# Tuning an antibody against a Bacillaceae DNA-binding protein

The target is a DNA-binding protein from Bacillaceae: MELYKNMEFEMKSSFMPNLTNSERLKILEVTQGSIVIKMDNSNYRGVFPRDSFQYWIKKGSLVYIDDHKEKTS

The starting binder is an antibody Fv: VH: EVQLVQSGAEVKKPGSSVKVSCKASGGDFRQYGYSWVRQAPGQGLEWMGAISALFGYTNYAQKFQGRVTITADESTSTAYMELSSLRSEDTAVYYCARDRYFFIQIAYWGQGTLVTVSS VL: NFMLTQPHSVSESPGKTVTISCTRSSGSIDIDFVQWYQQRPGSAPTTVIYEFNQQISGVPDRFSGSIDSSSNSASLTISGLKTEDEADYYCQSIDIDKYAPVFGGGTKLTVL

Structure prediction before any mutation:
């Protein structure tokens, strides 16, 4: 999955790096080598290798939250 | 309790290789990244590279690319660093360090392994 | 690529406060990426500040970290100095393009 700034993910219980008892993380930056994130239940900021982040998505431990809905009222 | 126990001191000749081990205890070995950092006598800390025990993902400092190999053995909870084509300037204390799972935030350090390269 | 510059040495009297600086040469310094390590003579380093300004368990409250955006630097502040605080101190930040740590050159703290 292609990754962008401001994407949010639900962290399932199988997501081992969740050390803050948080439920969601947000991508703050995407670089050639890193994904920078922030967890919702702390000021904690994490830095992941890109391939590591994709692994957790493939395992279902990180589930993308698609908030990009347009209402058609 | 976290412990990182490294193999003993080594004396090597130029052109040979050294392989240093780092046995980890405390927690699940697969949950962490393991860095190798060296310190030449009277000098500062120099990062060599790291491995994610879960993925086998490695990242090496450009200075050591082609000479360093970092591996991990989950069955023994041991990380390894091998440095080849040794030179006298590779004389240093080599530290393994456990970071907080992919965050490059070293929380725990091994005791260090002195490698002396002399002709 | 960037460098972290630390003063070679600092000194201060027991009971006083000392600040050790860590200046980033390019790109913005970020407290979330700054770690501080203490290394006493003959010993392995130990981590004293992780994340932006959080201490490792067992580190005294008199150790604190901060950042100054105007000078593009991080600082380790040690109040109530004790002779046991004599050590080398290293800052570390992260090259997020390479997913690699970058260490400062180290600062020798002497407690007179």
């Amino acid at each position: 999955m292609e990754l962008y700034k401001n994407m949010e993910f639900e962290m399932k219980s199988s997501f081992m790096p969740n050390l803050t008892n948080s439920e969601r993380l947000k991508i703050l930056e995407v670089t050639q080598g890193s994904i920078v994130i922030k967890m919702d239940n702390s000021n904690y900021r994490g830095v992941f290798p890109r391939d590591s982040f994709q692994y957790w998505i493939k395992k279902g431990s990180l589930v993308y939250i698609d908030d990009h809905k347009e209402k058609t009222s | 309790e976290v412990q990182l126990v490294q193999s003993g001191a080594e004396v090597k000749k130029p052109g040979s290789s050294v392989k240093v081990s780092c046995k980890a205890s405390g927690g699940d070995f697969r949950q962490y990244g393991y860095s190798w950092v060296r310190q030449a006598p009277g000098q500062g800390l120099e990062w060599m590279g790291a491995i994610s025990a879960l993925f086998g993902y490695t990242n090496y400092a450009q200075k050591f690319q082609g000479r360093v190999t970092i591996t991990a053995d989950e069955s023994t909870s041991t990380a390894y660093m091998e440095l080849s084509s040794l030179r006298s300037e590779d004389t240093a204390v080599y530290y393994c360090a456990r970071d907080r799972y992919f965050f490059i935030q070293i929380a725990y350090w091994g005791q260090g392994t002195l490698v002396t390269v002399s002709s | 690529n960037f460098m972290l510059t630390q003063p070679h040495s600092v000194s201060e009297s027991p009971g006083k406060t000392v600040t050790i600086s860590c200046t980033r040469s390019s790109g913005s310094i970020d407290i979330d990426f700054v770690q501080w390590y203490q290394q006493r003579p003959g010993s392995a380093p130990t981590t004293v500040i992780y994340e932006f300004n959080q201490q490792i368990s067992g580190v005294p409250d008199r150790f604190s970290g901060s950042i100054d955006s105007s000078s593009n630097s991080a600082s380790l502040t040690i109040s109530g100095l004790k002779t046991e605080d004599e050590a080398d101190y290293y800052c570390q930040s992260i090259d997020i393009d390479k997913y690699a740590p970058v260490f400062g050159g180290g600062t020798k703290l002497t407690v007179l």

The site centers on target Y44 through P49, including charged R45 and nonpolar V47 and F48. The heavy chain also reaches target M16, P17 and a helix bearing Y55 and W56, while the light chain meets target T31 through V36.

Numbering is sequential along each chain, not by an antibody scheme. All structures and binding changes here are computed predictions, not laboratory observations. Each design builds on the best so far, called the working design.

## Heavy-chain Q105I

Can heavy-chain Q105I be regarded as beneficial? No, it is predicted to be detrimental.

Neither glutamine nor isoleucine keeps a steady hold on the target from this CDR-H3 position, so contacts do not explain the loss.

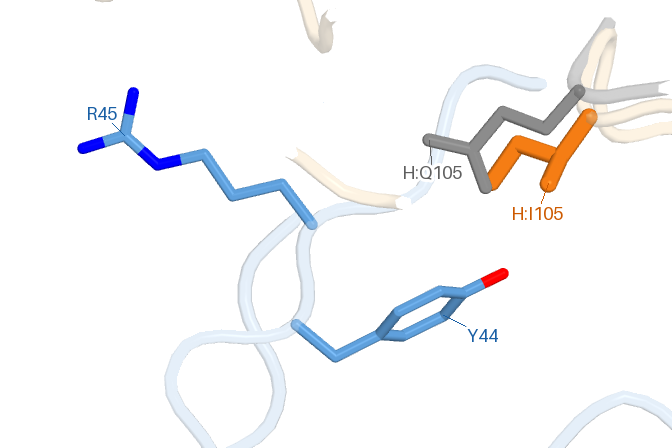
Heavy-chain Q105I with target Y44 and R45, showing the old side chain in gray, the new in orange and the target in blue. Here and below, any dashes link polar atoms that lie close in one sampled model; only those that persist from model to model count as bonds in the text.

## Heavy-chain F102T and light-chain Y99M

True or false: this pair would outperform the working design. False, it is predicted to underperform badly.

Heavy-chain F102 in CDR-H3 rests against target F48, and light-chain Y99 in CDR-L3 covers target V47 through P49. The variant cannot be placed reliably. Losing these rings may undermine a nonpolar core, though their effects are not separated.

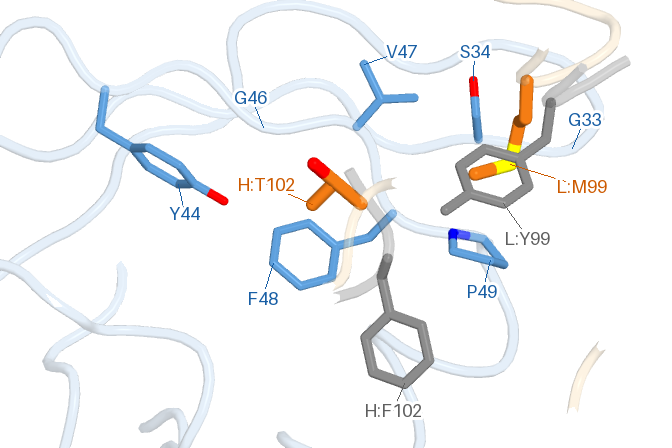
Heavy-chain F102T and light-chain Y99M with target V47, F48 and P49.

## Heavy-chain Y57R with light-chain D32E and Y99L

If I order this design, should I expect better or worse binding? Worse; predicted binding drops.

In CDR-H2, heavy-chain R57 trades tyrosine's contact with target P49 for a salt bridge to D51 and a hydrogen bond to S52. Light-chain E32 preserves the salt bridge to target R45. However, light-chain L99 misses target F48, and CDR-L3 loses backbone hydrogen bonds to target T31 and G33, which may outweigh the gains.

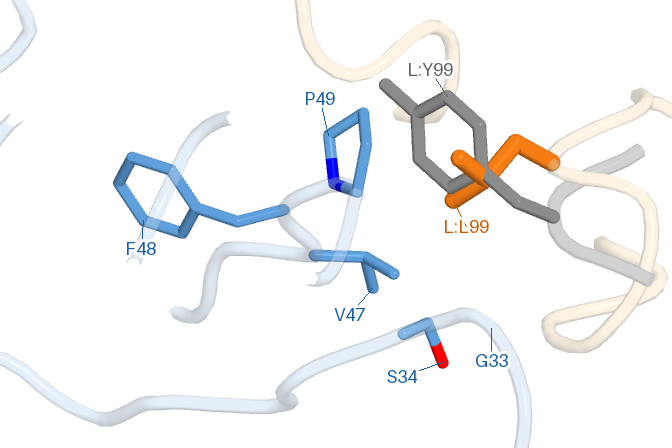
Light-chain Y99L with target V47, F48 and P49.

## Light-chain I96N

Does light-chain I96N help engage the target? No, it is predicted to be highly detrimental.

This CDR-L3 isoleucine leans on target T31 and V36 while its backbone hydrogen-bonds to T31 and S34. With asparagine, no dependable pose emerges. A nonpolar side chain may help seat that backbone.

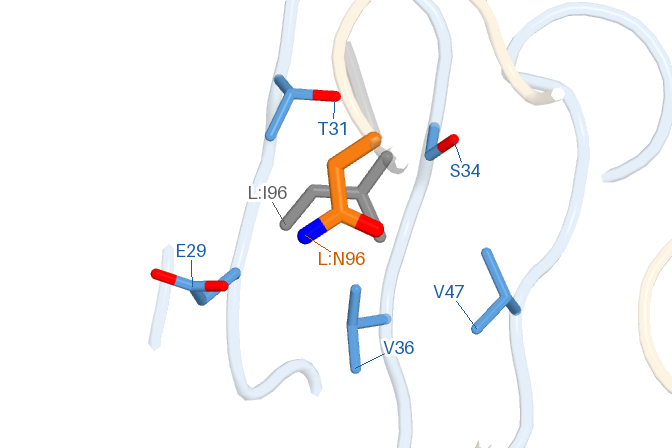
Light-chain I96N, laid onto the earlier design's pose, with target T31, S34 and V36.

## Heavy-chain F55I with light-chain F52Y and Y99L

True or false: these substitutions would beat the working design. False, modelled binding is far worse.

Heavy-chain F55 lies along target S52, Y55 and W56, light-chain F52 grazes target Y44, and light-chain Y99 covers the central strand. The variant's placement is too uncertain to read new contacts or single out a cause.

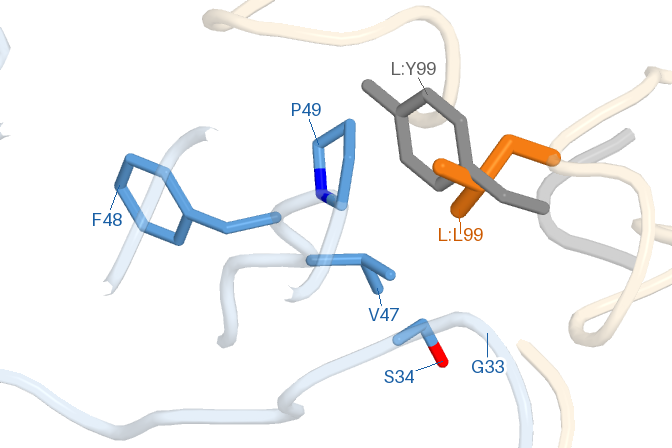
Light-chain Y99L beside target V47 through P49.

## Heavy-chain Y101F, F102E and F103N

Would this rewritten CDR-H3 bind better or worse? Neither, the prediction is about the same.

Heavy-chain position 101 still meets target P17, but E102 and N103 only brush the strand their phenylalanine predecessors rested on. Light-chain D30 and D32 lose their salt bridges to target R45, while light-chain I94 gains target V47. The contacts do not explain why so much loss is tolerated.

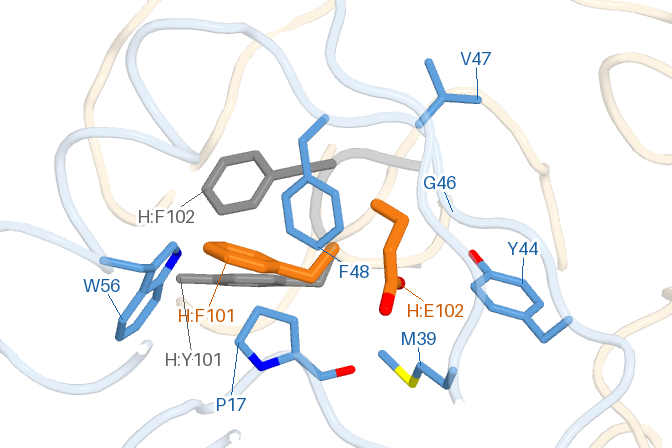
Heavy-chain Y101F and F102E with target P17, V47 and F48.

## Light-chain I96L, D97N and Y99E

Can these CDR-L3 substitutions be called beneficial? No, the predicted loss is large.

The original loop hydrogen-bonds through its backbone to target T31, G33 and S34; the variant has no trustworthy placement. Charged glutamate may suit the target's nonpolar V47 to P49 patch poorly, but the other substitutions could contribute.

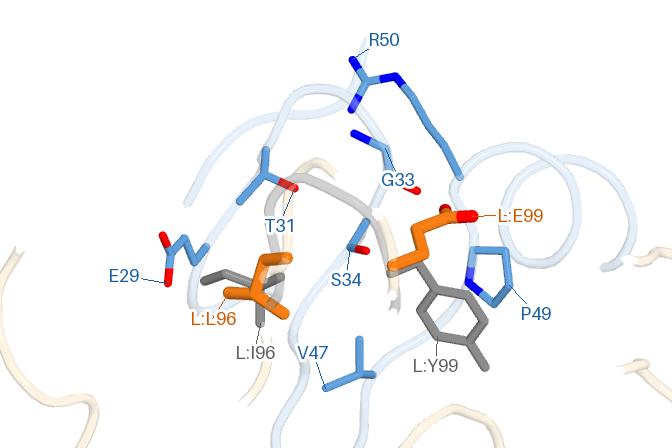
Light-chain I96L and Y99E with target T31, S34, V47 and P49.

## Light-chain F33Y

True or false: light-chain F33Y would outperform the working design. False, it is expected to underperform.

Either ring at this CDR-L1 position touches target R45 and V47. The added hydroxyl finds no evident hydrogen-bond partner and may be costly to shield from water, though the contacts give no clear cause.

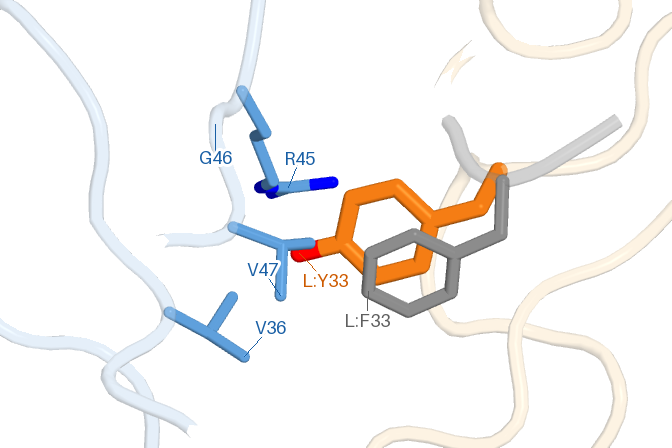
Light-chain F33Y with target R45 and V47.

## Heavy-chain Q31F and light-chain F33Y

If I order this pair, does binding rise or fall? Neither, it is predicted to stay about level.

In CDR-H1, heavy-chain F31 meets target M16 as glutamine did, and heavy-chain Y101 now joins it. Light-chain Y33 keeps target V47 but exchanges R45 for V36. Since F33Y alone is unfavorable, Q31F may compensate by better matching the nonpolar methionine. Neither is carried forward.

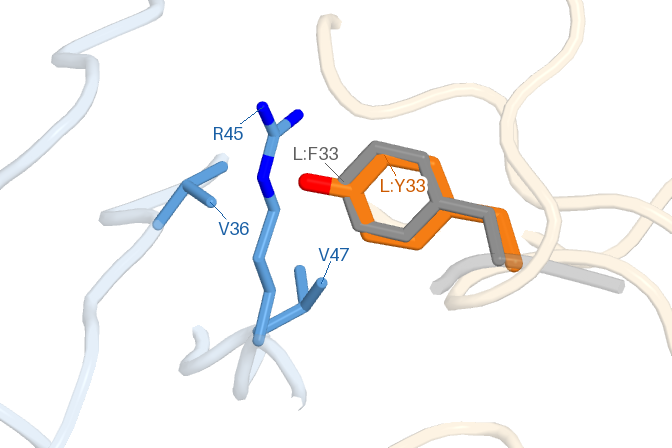
Light-chain F33Y with target V36, R45 and V47.

## Heavy-chain F55L and F103N

Are heavy-chain F55L and F103N beneficial together? Yes, predicted binding improves, and both enter the working design.

Heavy-chain F103 lay against target Y44 and G46. Asparagine keeps G46 and hydrogen-bonds to the backbone of target V47 through its own backbone and side chain, a plausible match for an exposed strand edge. The earlier design containing N103 lacked these bonds, so context seems to matter.

Heavy-chain L55 retains target S52 and Y55 but releases W56. Neither substitution can take sole credit.

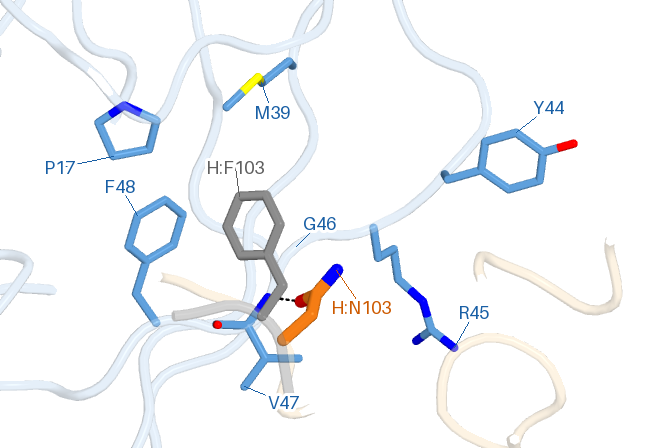
Heavy-chain F103N with target Y44, G46 and V47.

## Heavy-chain L55T

True or false: heavy-chain L55T would beat the working design. True, it is predicted to bind better and is carried forward.

Threonine keeps target Y55, gives up S52 and hydrogen-bonds to D51. Its small, hydroxyl-bearing side chain probably suits the acidic end of this helix better than leucine does.

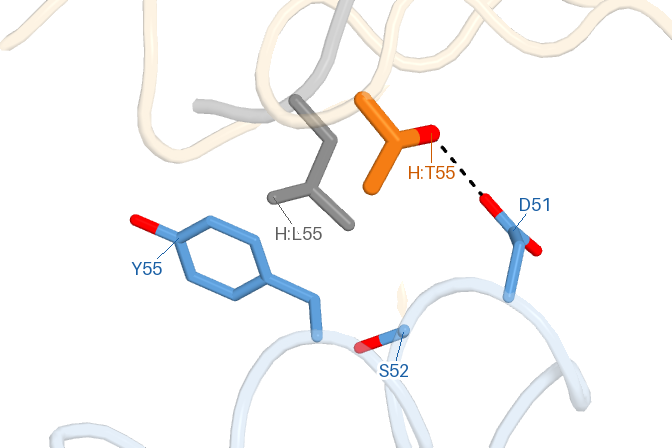
Heavy-chain L55T with target D51, S52 and Y55.

## Light-chain D32V and I96T

Should I expect better or worse binding from this pair? Much worse; predicted binding drops sharply.

Light-chain D32 touches target Y44 and R45 and hydrogen-bonds to the R45 backbone. Valine's side chain cannot make that bond and meets target V47 instead. Light-chain T96 keeps its backbone bonds but shifts its packing from target T31 and V47 to V36.

Light-chain D30 also loses its salt bridge to target R45, and heavy-chain N103 its side-chain bond to target V47. This thinner polar network may explain the drop.

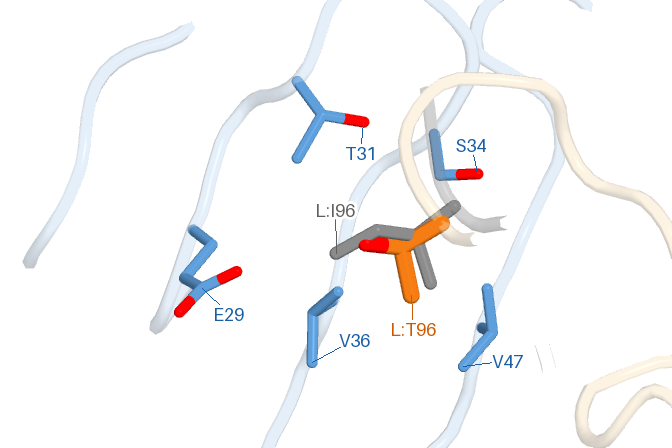
Light-chain I96T with target T31, S34, V36 and V47.

## Heavy-chain F102Y and A107L with light-chain I31L

Can this combination be regarded as beneficial? Yes, computed binding improves, and all three substitutions join the working design.

Heavy-chain Y102 keeps target G46 and F48, leaves V47 and reaches P17 and M39, nonpolar partners suited to a ring. Light-chain L31 moves from target Y44 to R45, adding a backbone hydrogen bond, although light-chain D30 loses its salt bridge there. Heavy-chain position 107 has no lasting target contact before or after. The new contacts plausibly help, but no substitution is isolated.

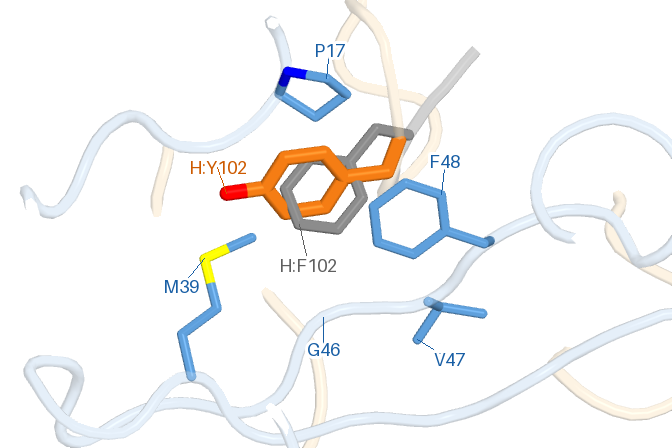
Heavy-chain F102Y with target P17, M39, G46 and F48.

## Light-chain F33Y, revisited

True or false: light-chain F33Y would outperform the updated working design. False, it is again predicted to underperform.

The ring now sits against target Y44, with or without the hydroxyl. As before, tyrosine adds polarity without a visible new bond, and the contacts leave the cause open.

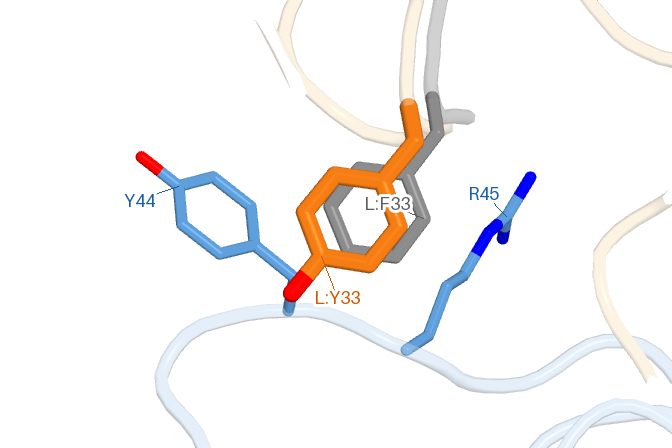
Light-chain F33Y with target Y44 and R45.

## Light-chain F33Y and I96T

If I order these together, is binding better or worse? Worse, according to the prediction.

Light-chain Y33 stays on target Y44, while T96 swaps packing against target T31 for V36. Light-chain L31 loses its backbone bond to target R45, and light-chain D97 approaches target E29, where like charges may repel.

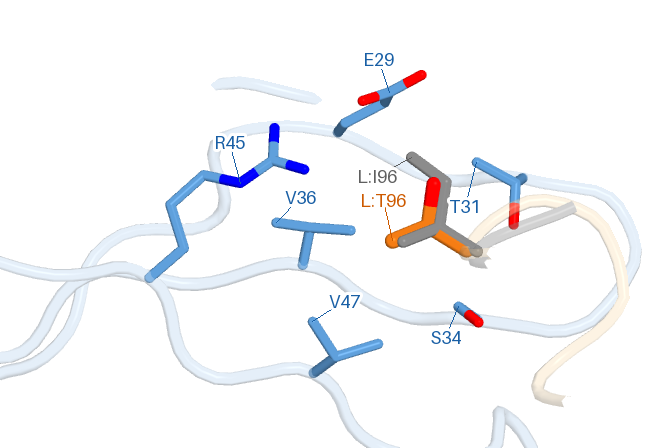
Light-chain I96T with target E29, T31, V36 and V47.

## Light-chain D32V and I96T, revisited

Is this pair beneficial in the current working design? No, it is still predicted to be detrimental.

Light-chain D32 now forms a salt bridge with target R45, which valine trades for nonpolar contact with V36 and V47. Light-chain T96 exchanges target V47 for V36 and adds backbone bonding to S34. Heavy-chain N103 gains a hydrogen bond to target Y44 but loses its backbone pairing with V47. The gains apparently fail to cover the losses.

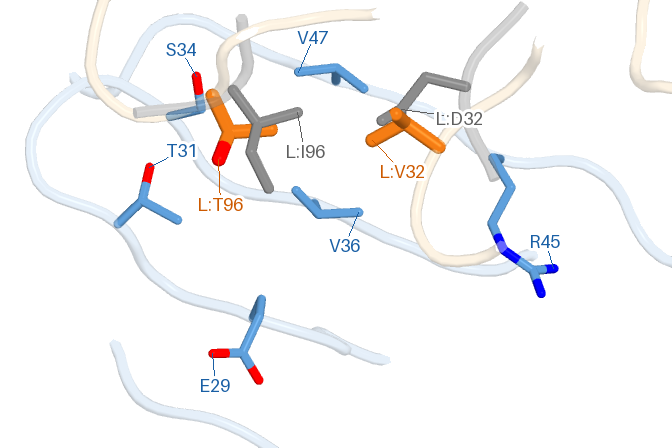
Light-chain D32V and I96T with target S34, V36, R45 and V47.

## Light-chain F33Y, I96T and K98N

True or false: this trio would beat the working design. False, modelled binding is weaker.

Light-chain position 98 only skims the target around G33, as lysine or asparagine. Light-chain Y33 and T96 behave as they did without K98N: light-chain D97 again nears target E29, and the backbone bond to target R45 disappears. The same liabilities probably apply.

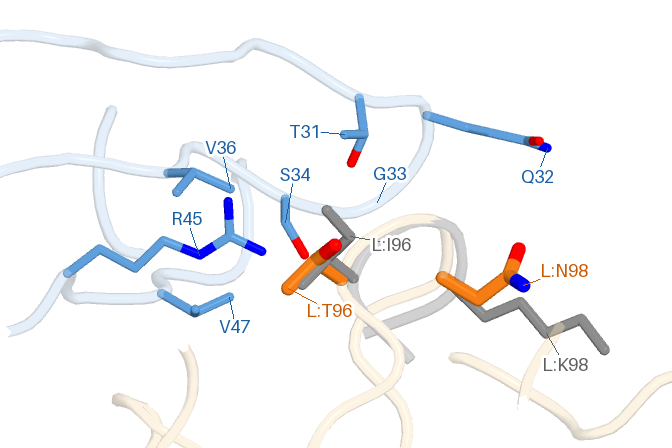
Light-chain I96T and K98N with target T31, Q32, G33 and V36.

## What this target wants from a binder

The best design overall is: VH: EVQLVQSGAEVKKPGSSVKVSCKASGGDFRQYGYSWVRQAPGQGLEWMGAISALTGYTNYAQKFQGRVTITADESTSTAYMELSSLRSEDTAVYYCARDRYYNIQILYWGQGTLVTVSS VL: NFMLTQPHSVSESPGKTVTISCTRSSGSIDLDFVQWYQQRPGSAPTTVIYEFNQQISGVPDRFSGSIDSSSNSASLTISGLKTEDEADYYCQSIDIDKYAPVFGGGTKLTVL

It carries heavy-chain F55T, F102Y, F103N and A107L plus light-chain I31L. It is predicted to bind far better than the start, with a confidently modelled interface.

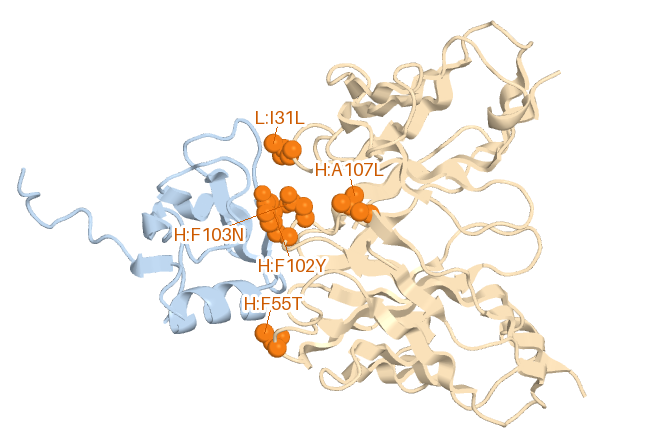
The final complex, with the target pale blue, the binder pale orange and side chains that differ from the start as orange spheres.

Along the target's G46 to P49 strand, the predictions favor tyrosines at heavy-chain 102 and light-chain 99 to cover nonpolar surface, with heavy-chain N103 bonding to the backbone. These preferences come from combined substitutions. At the target helix, a single substitution supports small, polar threonine over leucine at heavy-chain 55.

Around target Y44 and R45, the predictions favor light-chain leucine at 31, aspartate at 32 and phenylalanine at 33. They also favor nonpolar isoleucine at light-chain 96, where the CDR-L3 backbone bonds to target T31, G33 and S34.

They argue against light-chain F33Y, light-chain I96N and heavy-chain Q105I, each unfavorable alone. Every design replacing light-chain D32, I96 or Y99 is also predicted to bind worse, even when it gains attractive contacts elsewhere.